# Varying an antibody Fv against a Limimaricola metal-binding protein

The surface that this antibody Fv covered on its target, a metal-binding protein from Limimaricola, ran across helices and loops. The heavy chain (HC) lay mainly over acidic side chains and small nonpolar ones, while the light chain (LC) faced a basic patch of arginine and histidine. All structures and binding outcomes here were computed, and none was measured in an experiment.

Target sequence: MDCITICATCAAPGEAPEGAVLAEALREGLSDGVVVRLVDCLNVCHSPVALSIRGAGKTAYLFAGVDPATQAAEIRKLADLYAEAPGGEITDARPLGRLRHGLIGRIPAG

Starting Fv: VH: QVQLVQSGAEVKKPGASVKVSCKASGYTFKKAPLHWVRQAPGQGLEWMGYIFPLTSHAKYNEKFRGKATMTSDTSASTAYMELSSLRSDDTAVYYCARFPHDDSTLDYWGQGTTVTVSS VL: DIVMTQSPSTLSASVGDRVTITCKASQDVWEYVAWYQQKPGKAPKLLISDATNLQSGVPSRFSGSGSGTEFTLTISSLQPDDFATYFCQQDLRLPFTFGQGTKLEIK

Co-folded model of the target and the binder:
Amino acid sequence: MDCITICATCAAPGEAPEGAVLAEALREGLSDGVVVRLVDCLNVCHSPVALSIRGAGKTAYLFAGVDPATQAAEIRKLADLYAEAPGGEITDARPLGRLRHGLIGRIPAG
Amino acid sequence: QVQLVQSGAEVKKPGASVKVSCKASGYTFKKAPLHWVRQAPGQGLEWMGYIFPLTSHAKYNEKFRGKATMTSDTSASTAYMELSSLRSDDTAVYYCARFPHDDSTLDYWGQGTTVTVSS
Amino acid sequence: DIVMTQSPSTLSASVGDRVTITCKASQDVWEYVAWYQQKPGKAPKLLISDATNLQSGVPSRFSGSGSGTEFTLTISSLQPDDFATYFCQQDLRLPFTFGQGTKLEIK
Repeated sequence: MDCITICATCAAPGEAPEGAVLAEALREGLSDGVVVRLVDCLNVCHSPVALSIRGAGKTAYLFAGVDPATQAAEIRKLADLYAEAPGGEITDARPLGRLRHGLIGRIPAG
Repeated sequence: QVQLVQSGAEVKKPGASVKVSCKASGYTFKKAPLHWVRQAPGQGLEWMGYIFPLTSHAKYNEKFRGKATMTSDTSASTAYMELSSLRSDDTAVYYCARFPHDDSTLDYWGQGTTVTVSS
Repeated sequence: DIVMTQSPSTLSASVGDRVTITCKASQDVWEYVAWYQQKPGKAPKLLISDATNLQSGVPSRFSGSGSGTEFTLTISSLQPDDFATYFCQQDLRLPFTFGQGTKLEIK
């Protein structure tokens, strides 16, 4: 079971938080092996929306600056590539498009 | 195929407001955000913001925050943009344009709505 | 905001000419540049996405190149229908921003 974790509370100055908007945009189009979870903070609040993907025994990836309306499709592609990749190791990130620009962390499996 | 049809030209006085509509067909309306772009007479193109019908979330270029309000009616497959407190420098052609969910760019544009603000 | 700067502002050319329009971004936009054609009184028409991807129904004499901060639109053999204004646009980050336009005129 892979988990996409989204910061629910982070917002640009003067903006409402957009994490729940992103979670709603992802309600459809994800495989049954993927769950979406909202949390209060991923410690990247200066660059909303922040999002991570992790599965048991797999590399984790952290993204920031994700736009709910224009990048939900790229997150669905991320989930698919991640599920297919051995150990979650995505070696060809070109299908992720603009999401590649938002990658801020890669945490290898232990 | 994909078509965006906008409401007709508007002539308004300063201080009034105007609501422009953009009716979409040929695709699943809620799945793609609709963007608004303006073009002042003899000028280039300026991105104003979008409405995402799936979530009713709008996002604005800071220049137009407080000036423009973007909404949608999914049952009518129609997006709206309201401009408030009109001034003569709001005179422009206003376009709606689709950003498809399949990772392209603004691929289909409405025909434009001319808004003229004059005394 | 990412500033997109086009050159030249106006280009005079004859039918059959090869023309090139340049667009520079104020910061790295990777391949995320689109090109539009606009005729008077009409909406912009998408020609090229992702710097190089020709849109369906656009003649093959149009091509795009570049990545990072410098991009070009090329028309290999100018036709009468090609006299119009051309805009580049970055779509990597909001707010999307457009070049000021290049007016292509008949010589």

Residues are numbered sequentially along each chain, not by an antibody scheme. At the start, HC CDR-H2 covered target E18, V21, E24, A25, D67 and A69, and LC CDR-L1 and CDR-L3 met target G97, R98, R100 and H101. Each candidate was built on, and compared with, the best design so far, called the template.

## 1. LC R93Y

The LC R93Y variant was predicted to bind the target far worse. In CDR-L3, the arginine had rested against target H101 and hydrogen-bonded to it. A rigid ring may have been unable to reproduce that reach, although the variant gave no reliable pose to inspect.

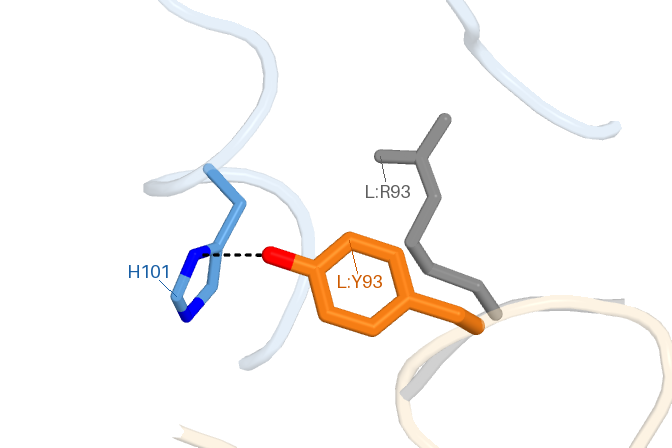
LC R93Y beside target H101, with the old side chain in gray, the new one in orange and the target in blue. Only one of the repeated predictions is pictured each time, with dashes for its possible hydrogen bonds; the text follows the consensus of the predictions, so the two can differ.

## 2. HC F52I and LC L92I

HC F52I with LC L92I made the Fv a looser binder in the prediction. HC F52 had lain against target A25 and A69, and LC L92 against target R98 and H101. Isoleucine kept both sites hydrophobic but branched closer to the backbone. The new complex was uncertain, and neither mutation could be blamed alone.

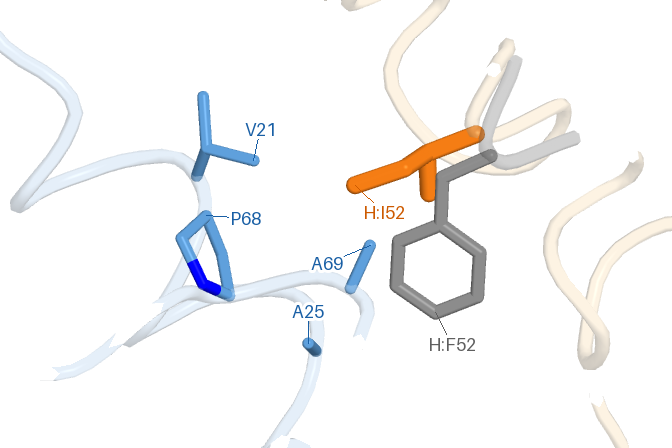
HC F52I with target V21, A25, P68 and A69.

## 3. HC H57K, H101I and D103E

Together, HC H57K, H101I and D103E greatly weakened predicted affinity. HC H57 had hydrogen-bonded to target E18 and touched target V21. In CDR-H3, HC H101 had only grazed target A73, while HC D103 formed a salt bridge with target R98 close to the like-charged target E74. Lysine and glutamate offered plausible charge pairings, but no dependable pose emerged to support them.

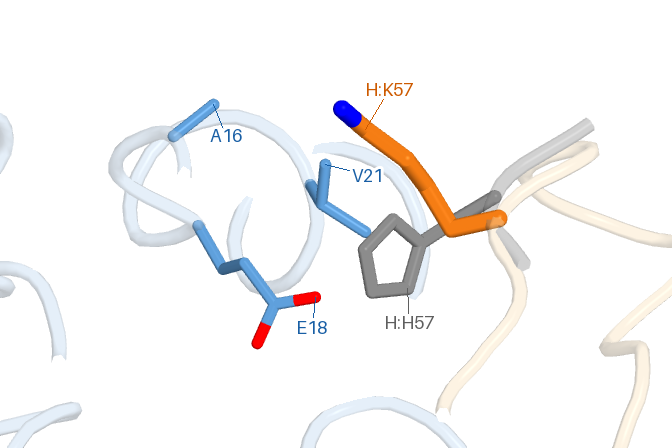
HC H57K with target A16, E18 and V21.

## 4. HC S104G and LC Y32F

The candidate carrying HC S104G and LC Y32F far outperformed the template in computed binding. HC S104 had made a backbone hydrogen bond with target R98, whereas glycine made no lasting contact. LC F32 kept the ring against target G97 and R98 but gave up the tyrosine's hydrogen bonds to their backbone and to target R100.

Lost bonds did not explain a gain. Glycine may have relaxed CDR-H3, or removing the hydroxyl may have lowered the cost of shedding water. Both mutations entered the template.

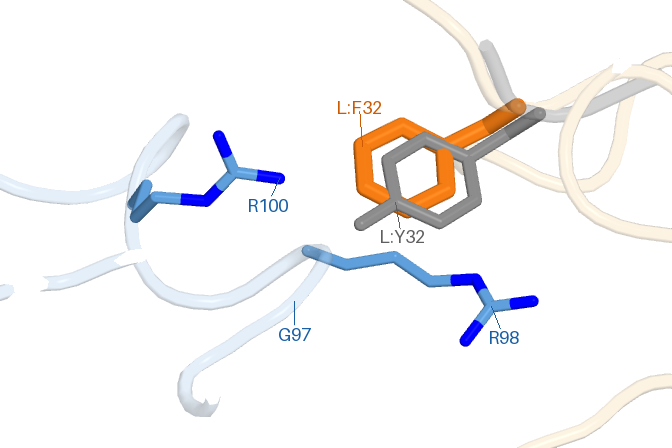
LC Y32F with target G97, R98 and R100.

## 5. HC T55Y

With HC T55Y, the modelled association seemed to deteriorate sharply. This CDR-H2 threonine had nestled against V21, E24 and A25 on a target helix. The much larger tyrosine probably did not fit there, though its placement remained unresolved.

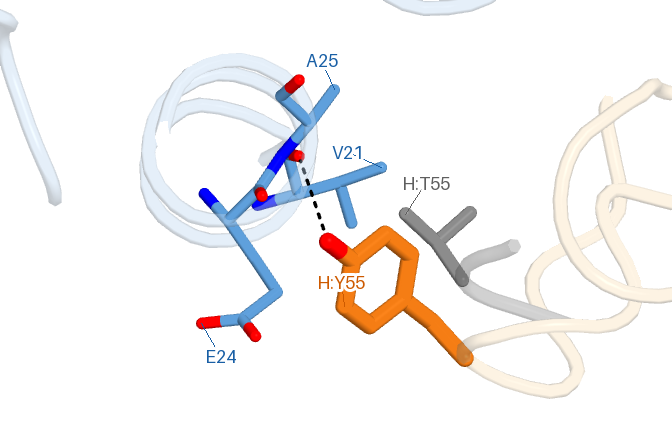
HC T55Y with target V21, E24 and A25.

## 6. HC T55N

The HC T55N variant was predicted to bind far worse. Asparagine still touched target V21 but lost target E24 and A25. Since a modest polar side chain fared badly as well as a bulky one, the helix appeared to suit threonine's compact, branched shape and methyl group.

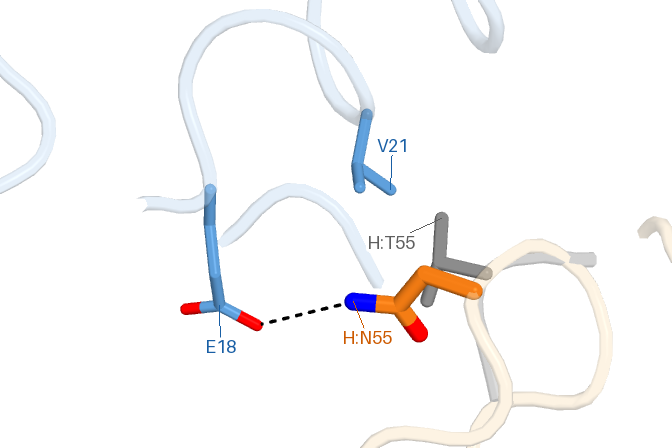
HC T55N with target E18 and V21, the old binder laid onto the new pose.

## 7. HC P33Y, HC K59A and LC F32K

HC P33Y, HC K59A and LC F32K were expected to make a much looser binder. HC P33 had touched target A69, HC K59 had formed salt bridges with target E18 and D67, and LC F32 had covered target G97 and R98. Added bulk, lost charge pairing or a lysine facing the basic patch could each have hurt, but the structure was too uncertain to tell.

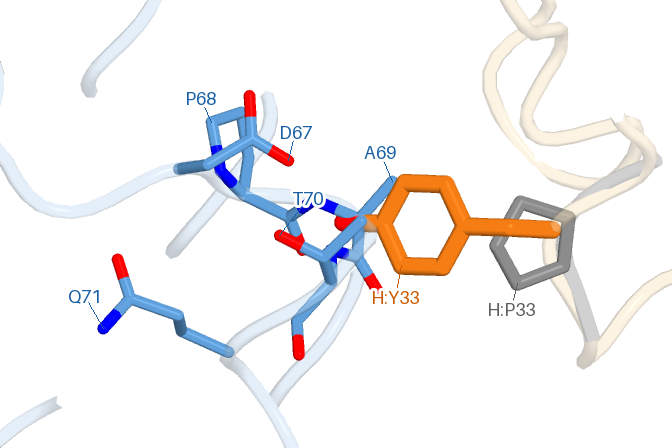
HC P33Y laid onto the earlier design's pose, with target D67 through Q71.

## 8. HC F52D

HC F52D improved predicted affinity for the target. The CDR-H2 phenylalanine had touched target A25 and A69, and aspartate retained only the latter. No new salt bridge appeared, so the contacts left the gain unexplained. The aromatic ring was apparently dispensable, and HC D52 was carried forward.

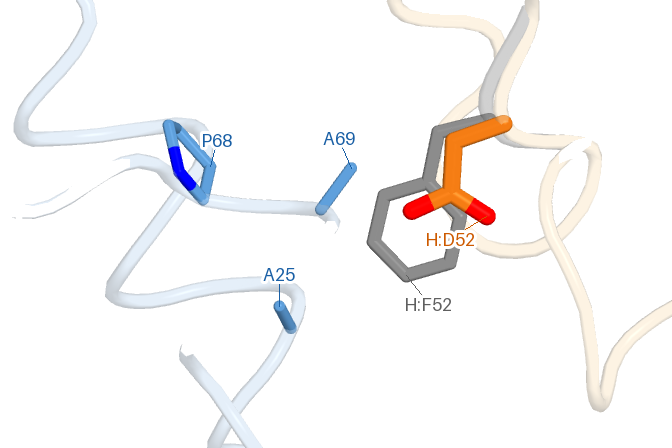
HC F52D with target A25, P68 and A69.

## 9. HC K59S and LC F32W

The pair HC K59S and LC F32W fell far short of the template in computed binding. Serine lost the lysine's salt bridges to target E18 and D67, barely reaching the former, and LC L94 lost its contact with target D67. Tryptophan stayed on target G97 and R98 and added packing and a hydrogen bond to target H101. The lost charge pairing may have outweighed these additions, although the larger ring could also have been a burden.

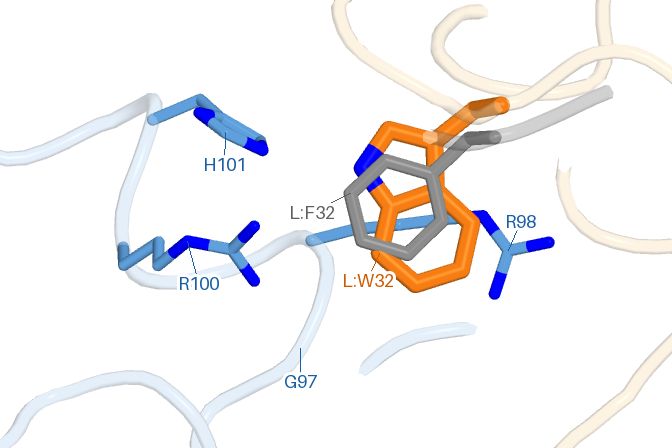
LC F32W with target G97, R98, R100 and H101.

## 10. LC R93L

With LC R93L, the predicted association deteriorated greatly. The arginine's hydrogen bond to target H101 disappeared, leucine found no stable partner, and the Fv shifted on the target. Taken with the tyrosine result, this suggested that arginine's length and polar tip helped position the light chain.

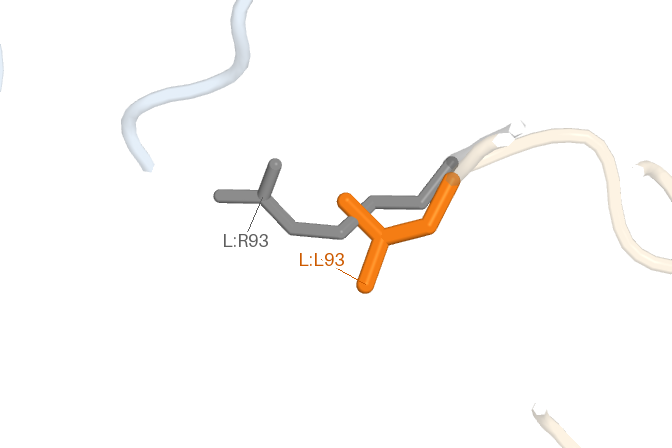
LC R93L, the old binder laid onto the new pose, with no target residue near enough to draw.

## 11. HC Y50R and LC L92N

The variant with HC Y50R and LC L92N was predicted to bind far worse. HC Y50 had hydrogen-bonded to target D67 and lain against it and target A69, while LC L92 had touched target R98 and H101. Arginine might in principle have paired with the aspartate, but both mutations sacrificed nonpolar packing surface, and no trustworthy arrangement resulted.

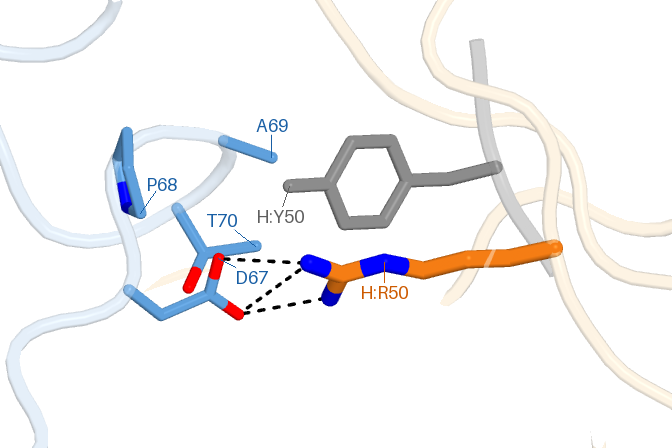
HC Y50R with target D67, P68, A69 and T70.

## 12. HC G104D

HC G104D made the Fv a much looser binder in the prediction. The CDR-H3 glycine had no persistent target contact, and the aspartate variant could not be placed reliably, so contacts offered no explanation. The loop may have needed glycine's flexibility, or tolerated no further charge beside HC D102 and D103.

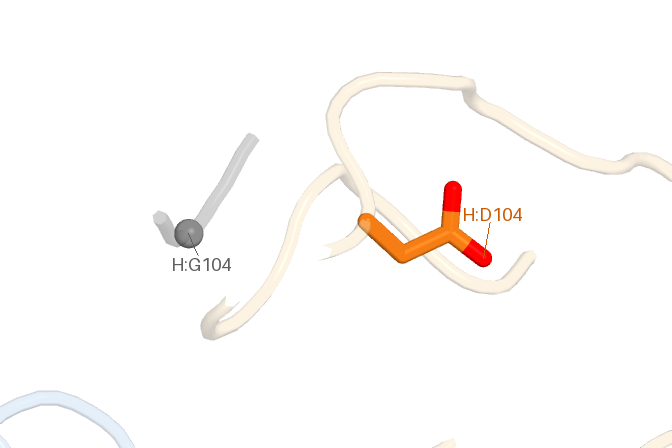
HC G104D laid onto the earlier design's pose, with no target residue near enough to draw.

## 13. HC Y50R, L54T and D102Y

Combining HC Y50R, L54T and D102Y severely weakened predicted affinity. In the template, HC Y50 had engaged target D67 and A69, HC L54 had rested on target A25, and HC D102 had just brushed target A73. The new pose was indeterminate. A second poor result containing HC Y50R cast suspicion on that mutation without isolating it.

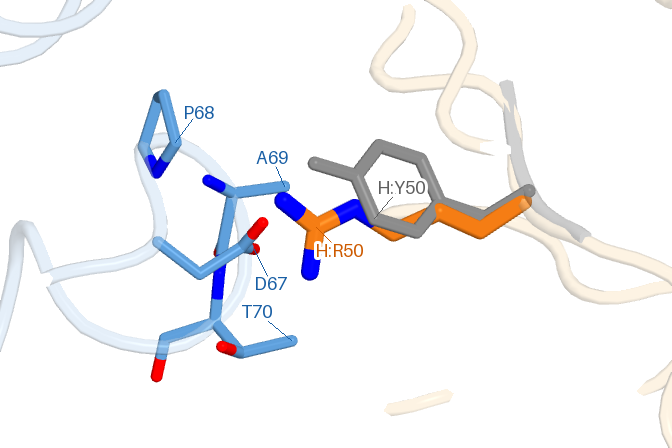
HC Y50R laid onto the earlier design's pose, with target D67 through T70.

## 14. HC L54I and LC E31Y

The candidate with HC L54I and LC E31Y underperformed the template by a wide margin in computed binding. Isoleucine lost the leucine's packing on target A25 and only skimmed target E24. In CDR-L1, tyrosine replaced the glutamate's salt bridge to target R100 with a glancing contact. Either loss could have accounted for the drop.

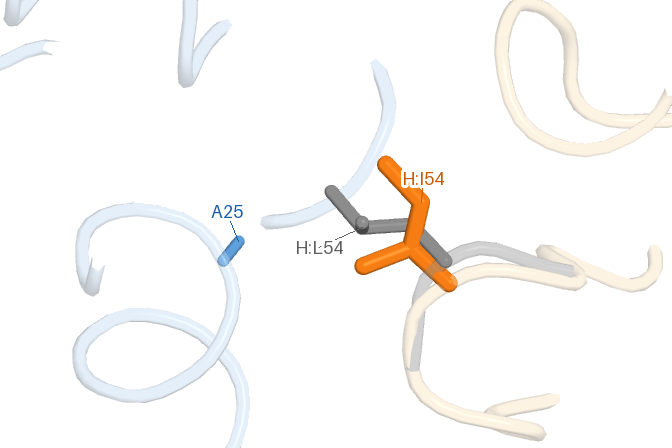
HC L54I with target A25.

## 15. LC F32V, D50E and F96Y

With LC F32V, D50E and F96Y, the modelled association seemed to improve. Valine kept contact with target R98 but released target G97, which LC E50 now lightly touched from a previously unengaged CDR-L2 position. LC F96 had scarcely reached target T70, whereas tyrosine hydrogen-bonded to target R98.

Nearby, LC E31 gained a hydrogen bond to target H101, and LC L92 came off target R98. The new polar contacts plausibly helped, but no single mutation could take the credit. All three joined the template.

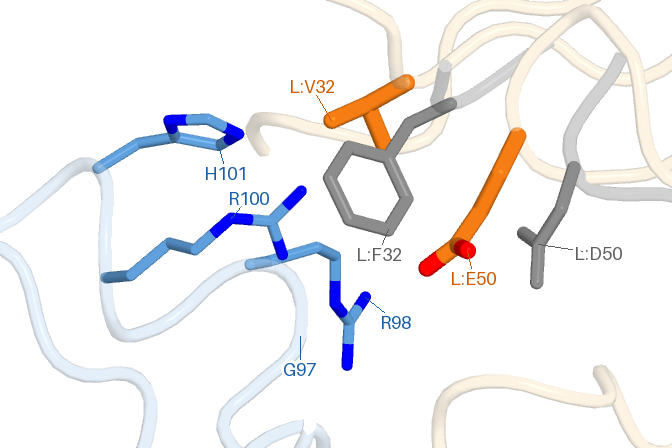
LC F32V and D50E with target G97, R98, R100 and H101.

## 16. HC L54K

The HC L54K variant was predicted to bind far worse. Lysine preserved the leucine's packing on target A25 but brought a positive charge close to target R76. Repulsion was the likely cost, even on this largely acidic side of the interface.

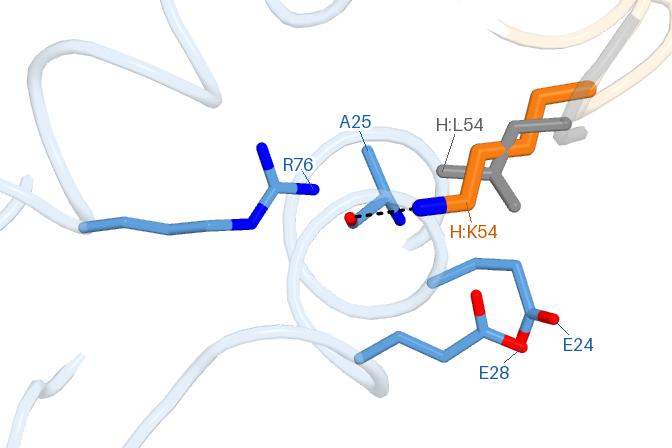
HC L54K with target E24, A25, E28 and R76.

## 17. HC Y50P and LC V32D

HC Y50P with LC V32D was expected to give a much looser binder. Proline kept contact with target T70 but lost target A69 and D67, including the hydrogen bond. LC D32 traded packing on target R98 for a salt bridge to target R100 and a hydrogen bond to target H101, while LC E31 lost its own bond to that histidine.

Elsewhere, HC K30 and L54 picked up target E28, HC P33 moved from target A69 to T70, and HC T55 left target V21. The new charge pairs apparently could not repay the disrupted packing, and the template was retained.

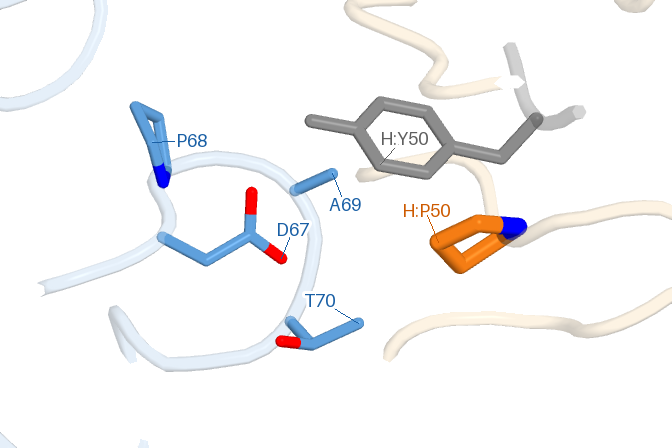
HC Y50P with target D67, P68, A69 and T70.

## The final design and what the target favored

Candidate 15 was the best overall, with far better predicted binding than the start and a confidently modelled interface. It carried HC F52D and S104G together with LC Y32V, D50E and F96Y.

Final Fv: VH: QVQLVQSGAEVKKPGASVKVSCKASGYTFKKAPLHWVRQAPGQGLEWMGYIDPLTSHAKYNEKFRGKATMTSDTSASTAYMELSSLRSDDTAVYYCARFPHDDGTLDYWGQGTTVTVSS VL: DIVMTQSPSTLSASVGDRVTITCKASQDVWEVVAWYQQKPGKAPKLLISEATNLQSGVPSRFSGSGSGTEFTLTISSLQPDDFATYFCQQDLRLPYTFGQGTKLEIK

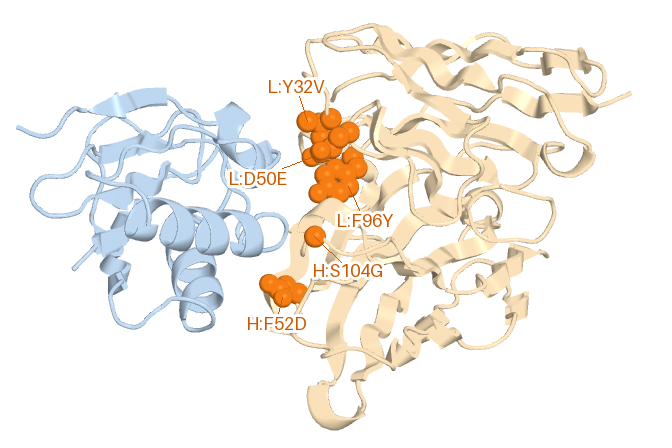
The final complex, with the target in pale blue, the binder in pale orange and side chains that differ from the start as orange spheres.

Over the acidic surface, the predictions favored a heavy chain that combined polar partners with close packing: tyrosine at HC 50 for target D67, A69 and T70, histidine at HC 57 for target E18, and lysine at HC 59 bridging target E18 and D67. That evidence came from combined mutations. Single mutations more directly supported compact threonine at HC 55, uncharged leucine at HC 54, aspartate over phenylalanine at HC 52, and glycine over aspartate at HC 104.

Over the basic patch, the favored designs had glutamate at LC 31 for target R100 and H101, with nonpolar valine at LC 32 and hydrogen-bonding tyrosine at LC 96 for target R98, although none was tested alone. LC W30 and L92 lay against target H101. Arginine at LC 93 was preferred to tyrosine or leucine, even though it made no clear contact in the final complex.

The predictions argued against bulk or an amide at HC 55, positive charge near target R76, and mutation sets that removed the HC 50 ring, broke the HC 59 or LC 31 salt bridges, or put a charge at LC 32.